# Mutational analysis of a minibinder against a BolA family regulator

The target was a bacterial BolA family transcriptional regulator.

Target sequence: MPVSAQQIETRLREVLDPVVLAVQDDSHLHAGHAGAREGRHFSVHVVSQRFHGLSRLARHRLVYDALAPLIPQGIHALALRTQAPDET

Starting minibinder sequence: GPYIMTLKADEIDTMEEVIKLIELHLEYIPPYIMIEGEPVSVFLVEFKGKKYLLIVRKDKNGKVIVLKKIDLN

Structure prediction before any mutation:
Amino acid sequence: MPVSAQQIETRLREVLDPVVLAVQDDSHLHAGHAGAREGRHFSVHVVSQRFHGLSRLARHRLVYDALAPLIPQGIHALALRTQAPDET
Amino acid sequence: GPYIMTLKADEIDTMEEVIKLIELHLEYIPPYIMIEGEPVSVFLVEFKGKKYLLIVRKDKNGKVIVLKKIDLN
């Protein structure tokens, strides 16, 4: 089965204990990209205390690591907005 | 299969950091395109409101080498 926004949301809640989480499937907005095969495109806004003190790259790594089981199932692109609670 | 990957670097300040995000991405989704026996990746990058097509490969140490950067604006 294709990866879904709900699966991503469930996994991020389990791993990052976010205070704010919004996952949106943006695949229809990227229709027409060149390529023989398209995976799924997602936008993720996640606010988690686990990001406190981390660089933007380190925060992105935490998200990629959390989603590692799902990435092979069809996550092609992630647009990430990563914040600690004191940054909102 | 081979396709263009999209990277939206909305919260990233420099192209150097964009390259590191590409390196991170490739840890999880390896290159699918072979050009002259070398695996390469093609990224559509949105960075500071502009779009670029980056053709990249990895060197033997896993570092990303930008082969071509095409300004799409």

All structures and effects on binding were predicted by computation, not measured experimentally.

## The binder helix and its neighboring loops

The first variant, L21R, replaced a leucine in the binder helix that lay against target L57 and H60. Binding was predicted to weaken greatly, and the starting design remained the baseline. The variant could not be placed reliably on the target, probably because a long, charged side chain suited this closely packed site poorly.

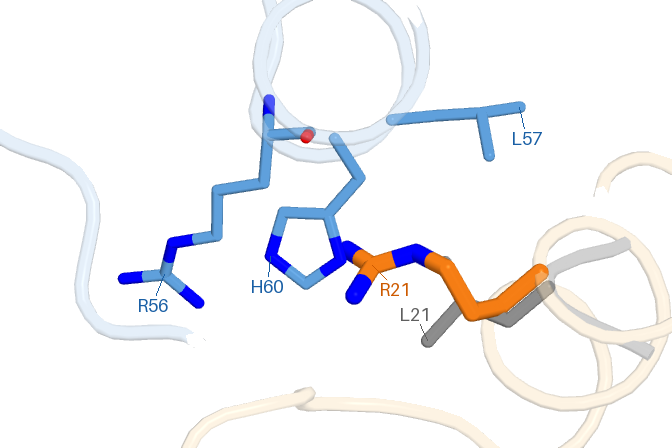
L21R overlaid on the earlier pose, with the old side chain in gray, the new one in orange, and target R56, L57 and H60 in blue. These views use one predicted model apiece and draw its polar contacts as dashes; the discussion ignores those that don't recur across predictions.

E11Y altered a binder loop glutamate that touched target R56 and R81, hydrogen-bonded to H60 and T82, and bonded to R56 through its own backbone. Predicted binding was essentially unchanged, and the mutation was not kept. The tyrosine only grazed target R56, whose salt bridge passed from binder D13 to E17, while binder Y3 gained a hydrogen bond to the target R37 backbone. These rearrangements may have offset the lost bonds.

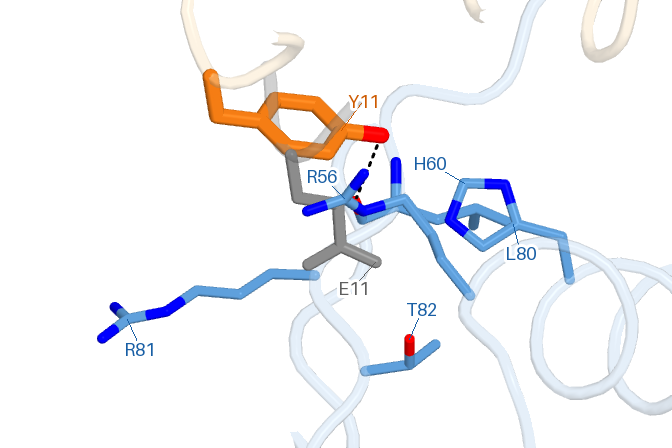
E11Y beside target R56, H60, L80, R81 and T82.

L21Y/L24V/Y28M changed one face of the binder helix. On the target, L21 had contacted L57 and H60; L24 had contacted H60, R61 and Y64; and Y28 had met Y64, A68 and I71 while hydrogen-bonding to D65. The combination was predicted to weaken binding and was dropped. The binder shifted, M28 could not reproduce the hydrogen bond, and E11 lost its bonds to target H60 and the T82 backbone. Reshaping the helix thus appeared to disturb the loop too.

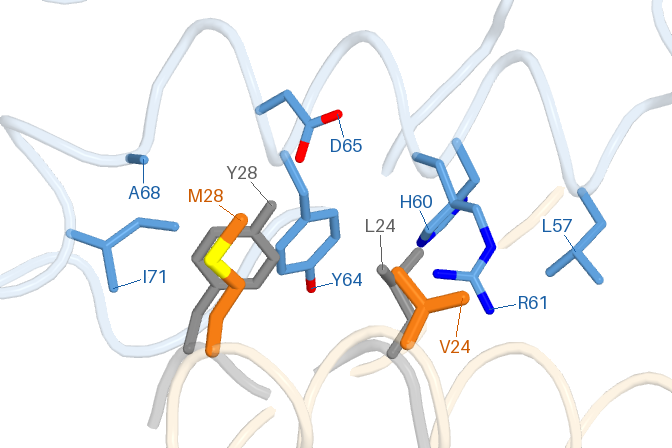
Y28M and L24V with target L57, H60, R61, Y64, D65, A68 and I71.

I29F enlarged a binder loop residue that rested on target I71. It left predicted binding about level and was not adopted. The phenylalanine additionally reached target Y64, I75 and H76, but the salt bridge from binder D13 to target R56 disappeared, possibly cancelling any benefit.

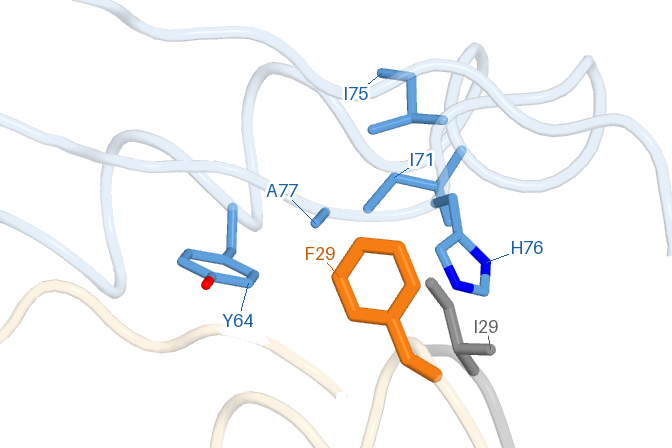
I29F among target Y64, I71, I75, H76 and A77.

E17D shortened a binder helix glutamate that had no persistent target contact. This mutation was predicted to strengthen binding, and the variant became the baseline. The aspartate settled against target L57. It may have helped by carrying the same charge on a less flexible side chain, near a basic part of the target.

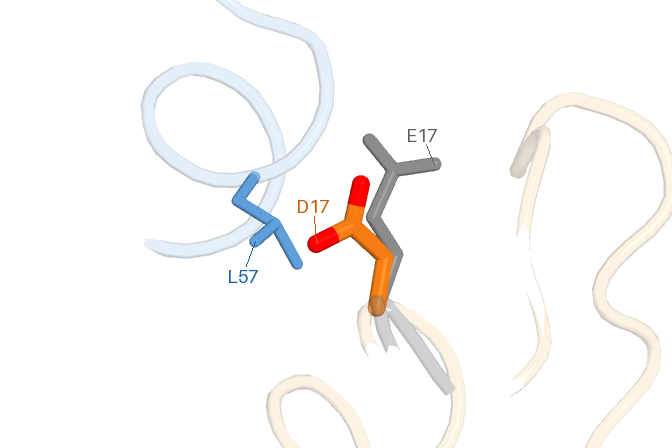
E17D next to target L57.

In this baseline, binder I29 touched target I71 and H76, and I29R gave the position a positive charge. No appreciable change in binding was predicted, so isoleucine stayed. The arginine still lay on target I71 and donated a hydrogen bond to the I75 backbone, a gain perhaps balanced by the cost of ordering and desolvating it.

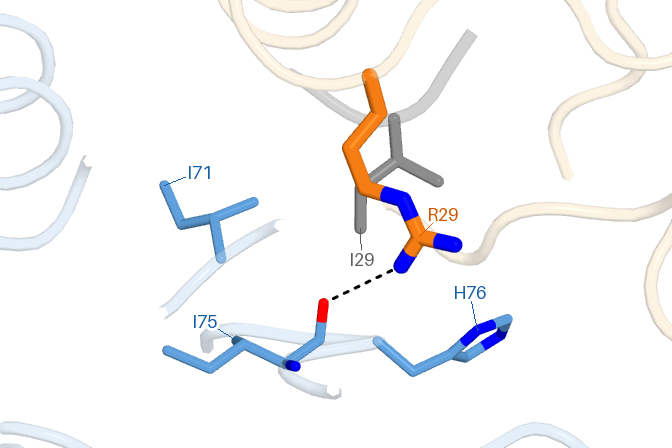
I29R with target I71, I75 and H76.

## The N-terminal segment and the interface rim

T6I removed the hydroxyl from a residue in the binder's first strand that contacted target H30. Predicted binding held steady, and the baseline was retained. The isoleucine touched target H41 as well as H30, suggesting that extra nonpolar contact with these histidines was worth little.

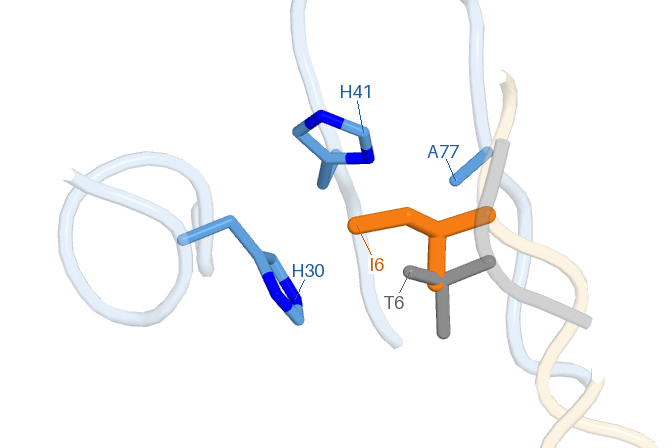
T6I near target H30, H41 and A77.

Y3H exchanged an aromatic residue in the binder's N-terminal loop, which had no lasting target contact in this baseline. The exchange was predicted to be neutral and was not carried forward. Histidine found no stable partner either, consistent with a minor role for this position.

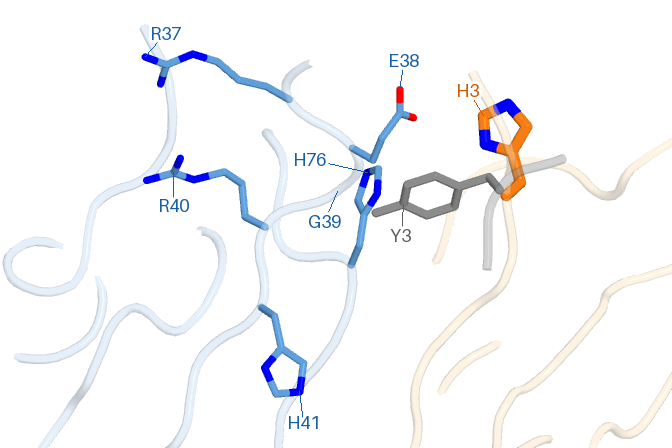
Y3H with target R37, E38, G39, R40, H41 and H76.

I29V trimmed the binder side chain lying on target I71 and H76. The computed effect on binding was negligible, and the baseline stood. Valine only brushed target I71 and I75, while binder E11 added contact with target T82. The packing at position 29 therefore seemed to contribute little.

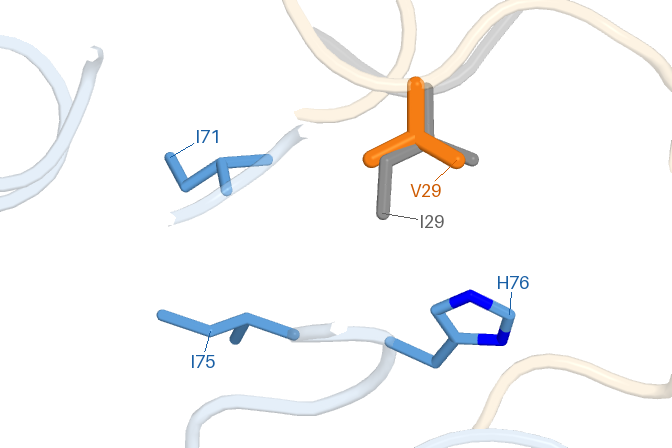
I29V beside target I71, I75 and H76.

G1Y/Y3H/K20M combined mutations at two binder loop positions lacking regular target contacts with one at a helix lysine that leaned on target L57. Together they were predicted to weaken binding and were discarded. Y1 and H3 stayed unengaged, M20 kept the lysine's contact, and binder L24 lost touch with target H60. Since Y3H alone had been neutral, G1Y or K20M more likely bore the cost, although the variant did not separate them.

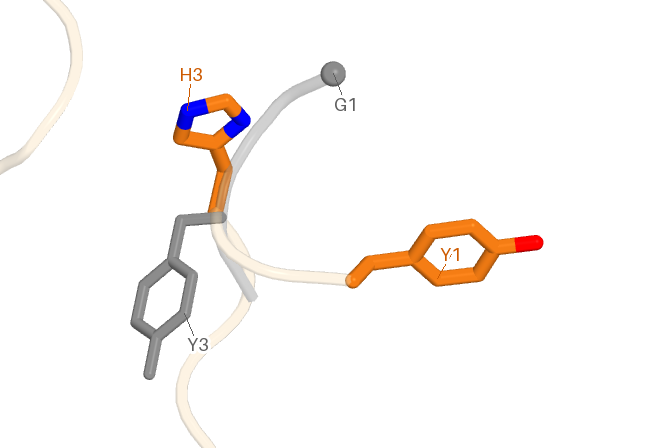
Y3H and G1Y, with the old binder overlaid on the new pose and no target residue near enough to draw.

## The hydrogen-bonding sites and the first strand

H25Y replaced a binder helix histidine that hydrogen-bonded to target Y64 and the H76 backbone. Weaker binding was predicted, and histidine was retained. The tyrosine pressed against target Y64 but formed neither bond, and binder L24 lost contact with target H60. The longer side chain probably placed its polar group beyond the partners that histidine had matched.

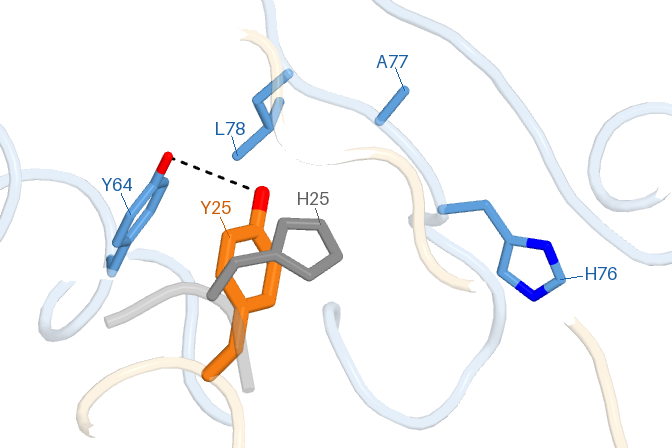
H25Y with target Y64, H76, A77 and L78.

E11H substituted the binder glutamate that engaged target R56, H60, R81 and T82. It was predicted to weaken binding severely and was rejected. Histidine made only glancing contact with target R56, and new packing by binder I12 and L24 apparently could not replace the hydrogen bonds. Tyrosine had lost the same bonds without penalty, but in an earlier baseline where binder E17 formed a potentially compensating salt bridge.

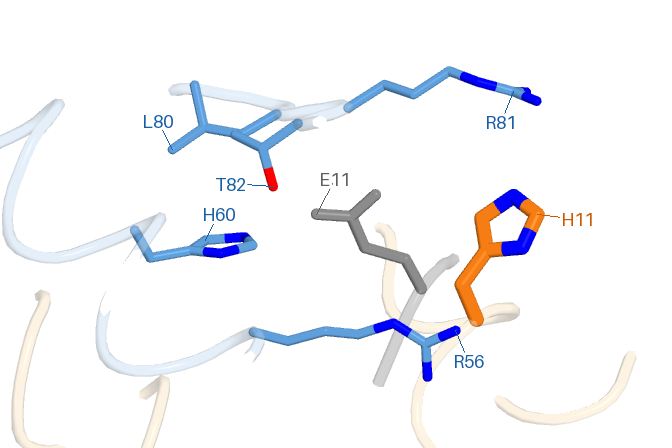
E11H beside target R56, H60, L80, R81 and T82.

L7I changed the branching of a binder strand residue with no sustained target contact. Binding was predicted to strengthen, and L7I joined E17D in the baseline. Isoleucine also stayed off the target, but neighboring K8 gained a hydrogen bond to target H30, while binder L24 lost contact with target H60. The benefit was presumably indirect, perhaps reflecting the preference of β-branched residues for strands.

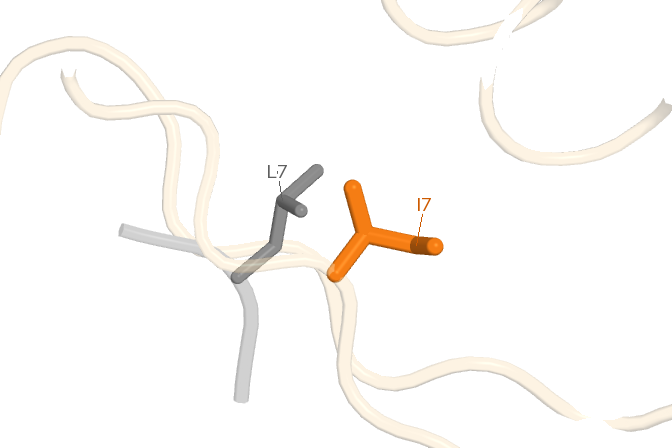
L7I, with no target residue close enough to be shown.

In T6L/Y28I/I29Y, the outgoing binder T6 had touched target A77 and shared a backbone hydrogen bond with H76. Binder Y28 had bonded to target D65 and lain against Y64, A68 and I71, while binder I29 had met target I71 and P72. The variant was predicted to weaken binding and was set aside. The packing largely survived, and I28 also reached target P72, but both hydrogen bonds vanished. Their loss was a plausible cause, though no mutation was isolated.

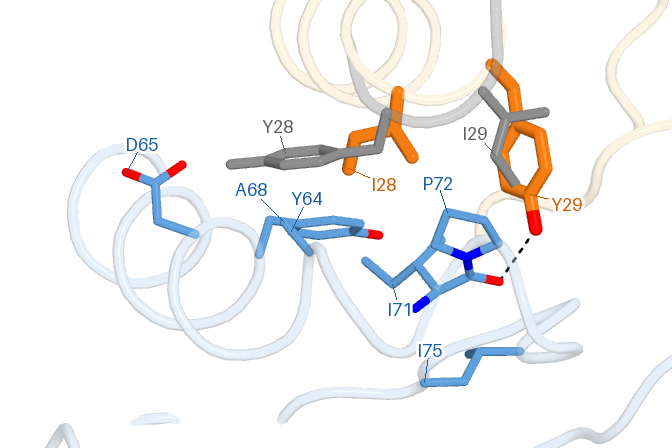
Y28I and I29Y with target Y64, D65, A68, I71, P72 and I75.

## The helical face and its flanking contacts

E11S/K20Y/L24H altered the binder glutamate bonded to target R56, H60 and T82, the lysine on target L57, and the leucine on target R61 and Y64. Predicted binding weakened sharply, leaving the baseline in place. No dependable bound arrangement emerged, so contacts could not explain the result. Shortening the loop residue while making position 24 polar may have undermined both regions at once.

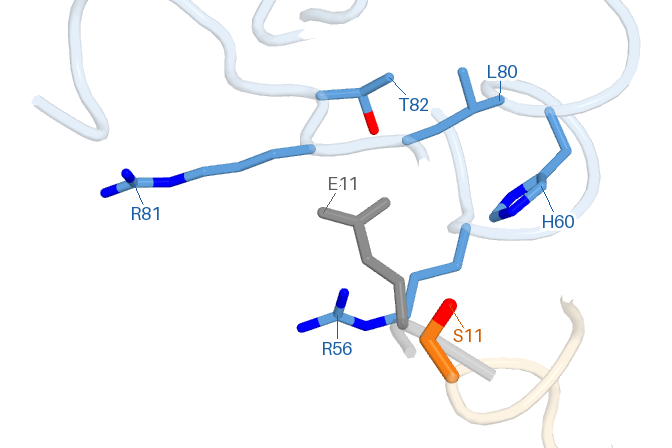
E11S with target R56, H60, L80, R81 and T82.

K8D/L24I/P31R spanned the binder's strand, helix and following loop. K8 had hydrogen-bonded to target H30 and touched A77 and A79, binder L24 had rested on target R61 and Y64, and binder P31 had lacked a steady partner. The set was predicted to strengthen binding, and all three mutations entered the baseline. In a shifted pose, D8 touched target A79, I24 added target L57 to the leucine's contacts, and R31 skimmed target E38 and H76. Binder E11 and I12 gained packing on target R56, while binder Y3 and T6 let go of target H76. The shift may have traded peripheral contacts for a better-seated loop and helix, but no single mutation could be credited.

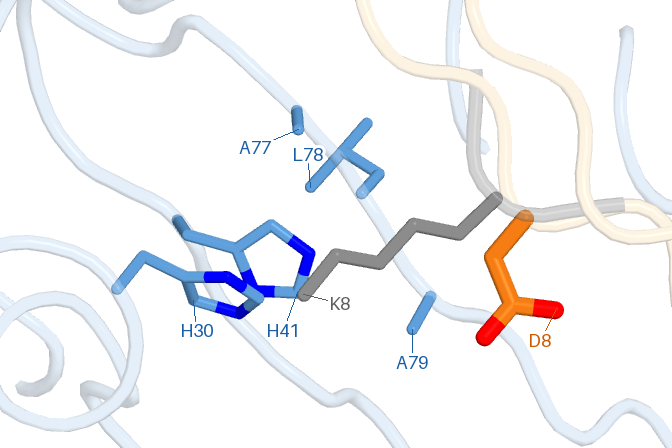
K8D near target H30, H41, A77, L78 and A79.

I29R was then made in this baseline, where the binder isoleucine touched only target I71. Binding was again predicted to stay much the same, and the mutation was not kept. Arginine bonded to the backbones of target E38 and I75, and binder T6 bonded to target H76. However, binder L21 and I24 lost target H60 and L57, respectively, so changes along the helix may have offset gains at the rim.

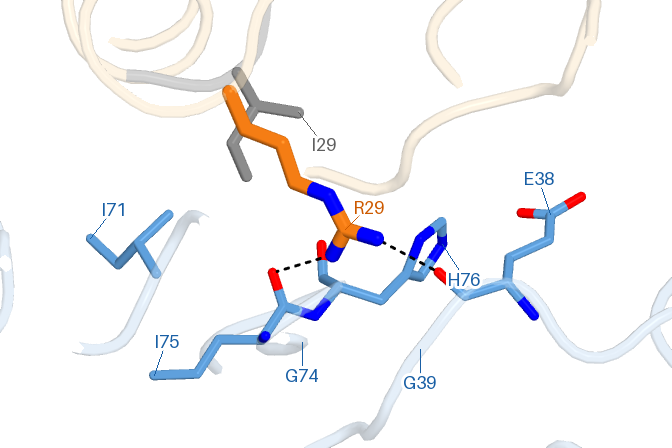
I29R among target E38, G39, I71, G74, I75 and H76.

I12V/D17N/I24V changed the binder loop isoleucine on target R56 and H60, the aspartate on target L57, and the helix isoleucine on target L57, R61 and Y64. A large weakening of binding was predicted, and none was retained. V24 kept its partners, but V12 lost target H60, N17 disengaged, and the salt bridge between binder D13 and target R56 broke. Removing both bulk and negative charge near R56 probably loosened this region.

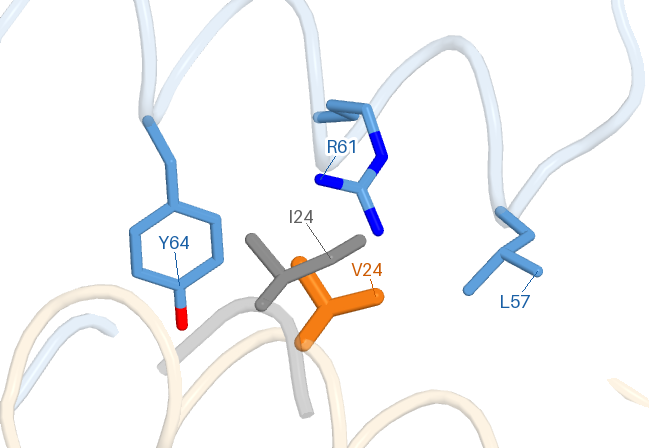
I24V against target L57, R61 and Y64.

E11S/L21F/E27M replaced the binder glutamate bonded to target R56, H60 and T82, the leucine on target L57 and H60, and the helix glutamate salt-bridged to target R61. It was predicted to weaken binding greatly, and the baseline stood. The binder moved: S11 bonded only to target R56, F21 touched target R56, L57 and H60, and M27 scarcely reached target R61. Binder I12 also lost its packing. Lost polar interactions and added bulk at position 21 could both have contributed.

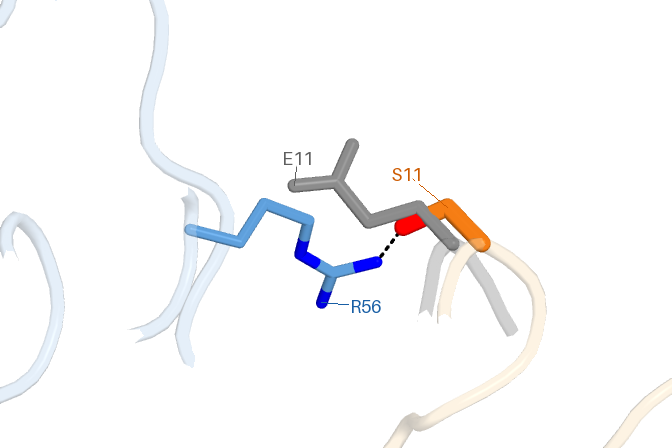
E11S and target R56, with the old binder overlaid on the new pose.

## The complete interface

The best design carried L7I/K8D/E17D/L24I/P31R. It was predicted to bind far more strongly than the starting design, with a confidently modelled interface.

Final minibinder sequence: GPYIMTIDADEIDTMEDVIKLIEIHLEYIPRYIMIEGEPVSVFLVEFKGKKYLLIVRKDKNGKVIVLKKIDLN

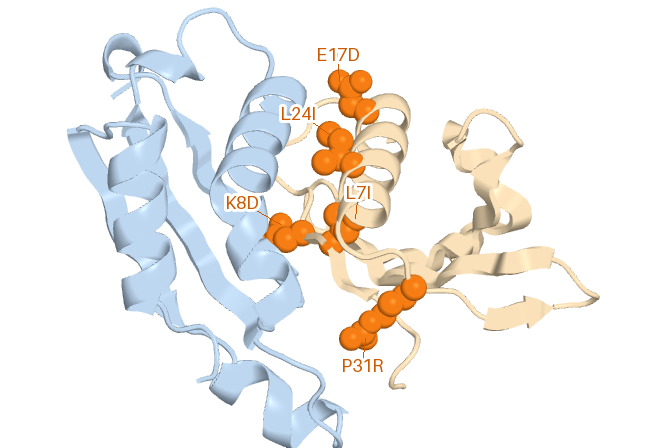
The final complex, with the target in pale blue, the binder in pale orange, and side chains that differ from the start as orange spheres.

The predictions favored an acidic binder loop facing target R56. Binder E11 hydrogen-bonded to target R56, H60 and T82, binder I12 supplied nonpolar bulk, and D13 formed the salt bridge, with a short acidic residue preferred nearby at position 17. Along the binder helix, they favored medium-sized aliphatic residues at 21 and 24, covering target L57, H60, R61 and Y64. Polar partners bordered this patch: binder H25 for target Y64, binder E27 for target R61, and binder Y28 for target D65, although the last two were mutated only in combinations. Isoleucine at binder position 7 helped without direct contact, while D8, I24 and R31 were supported only as a set.

The predictions argued against arginine at binder position 21, histidine at 11 and tyrosine at 25. They also disfavored combinations that put an aromatic ring at 21, removed Y28, or reduced bulk and charge around the loop. Single mutations at binder positions 3, 6 and 29 made little difference even when they added contacts. Overall, the predictions favored preserving the fit of the acidic loop and helix over extending the rim.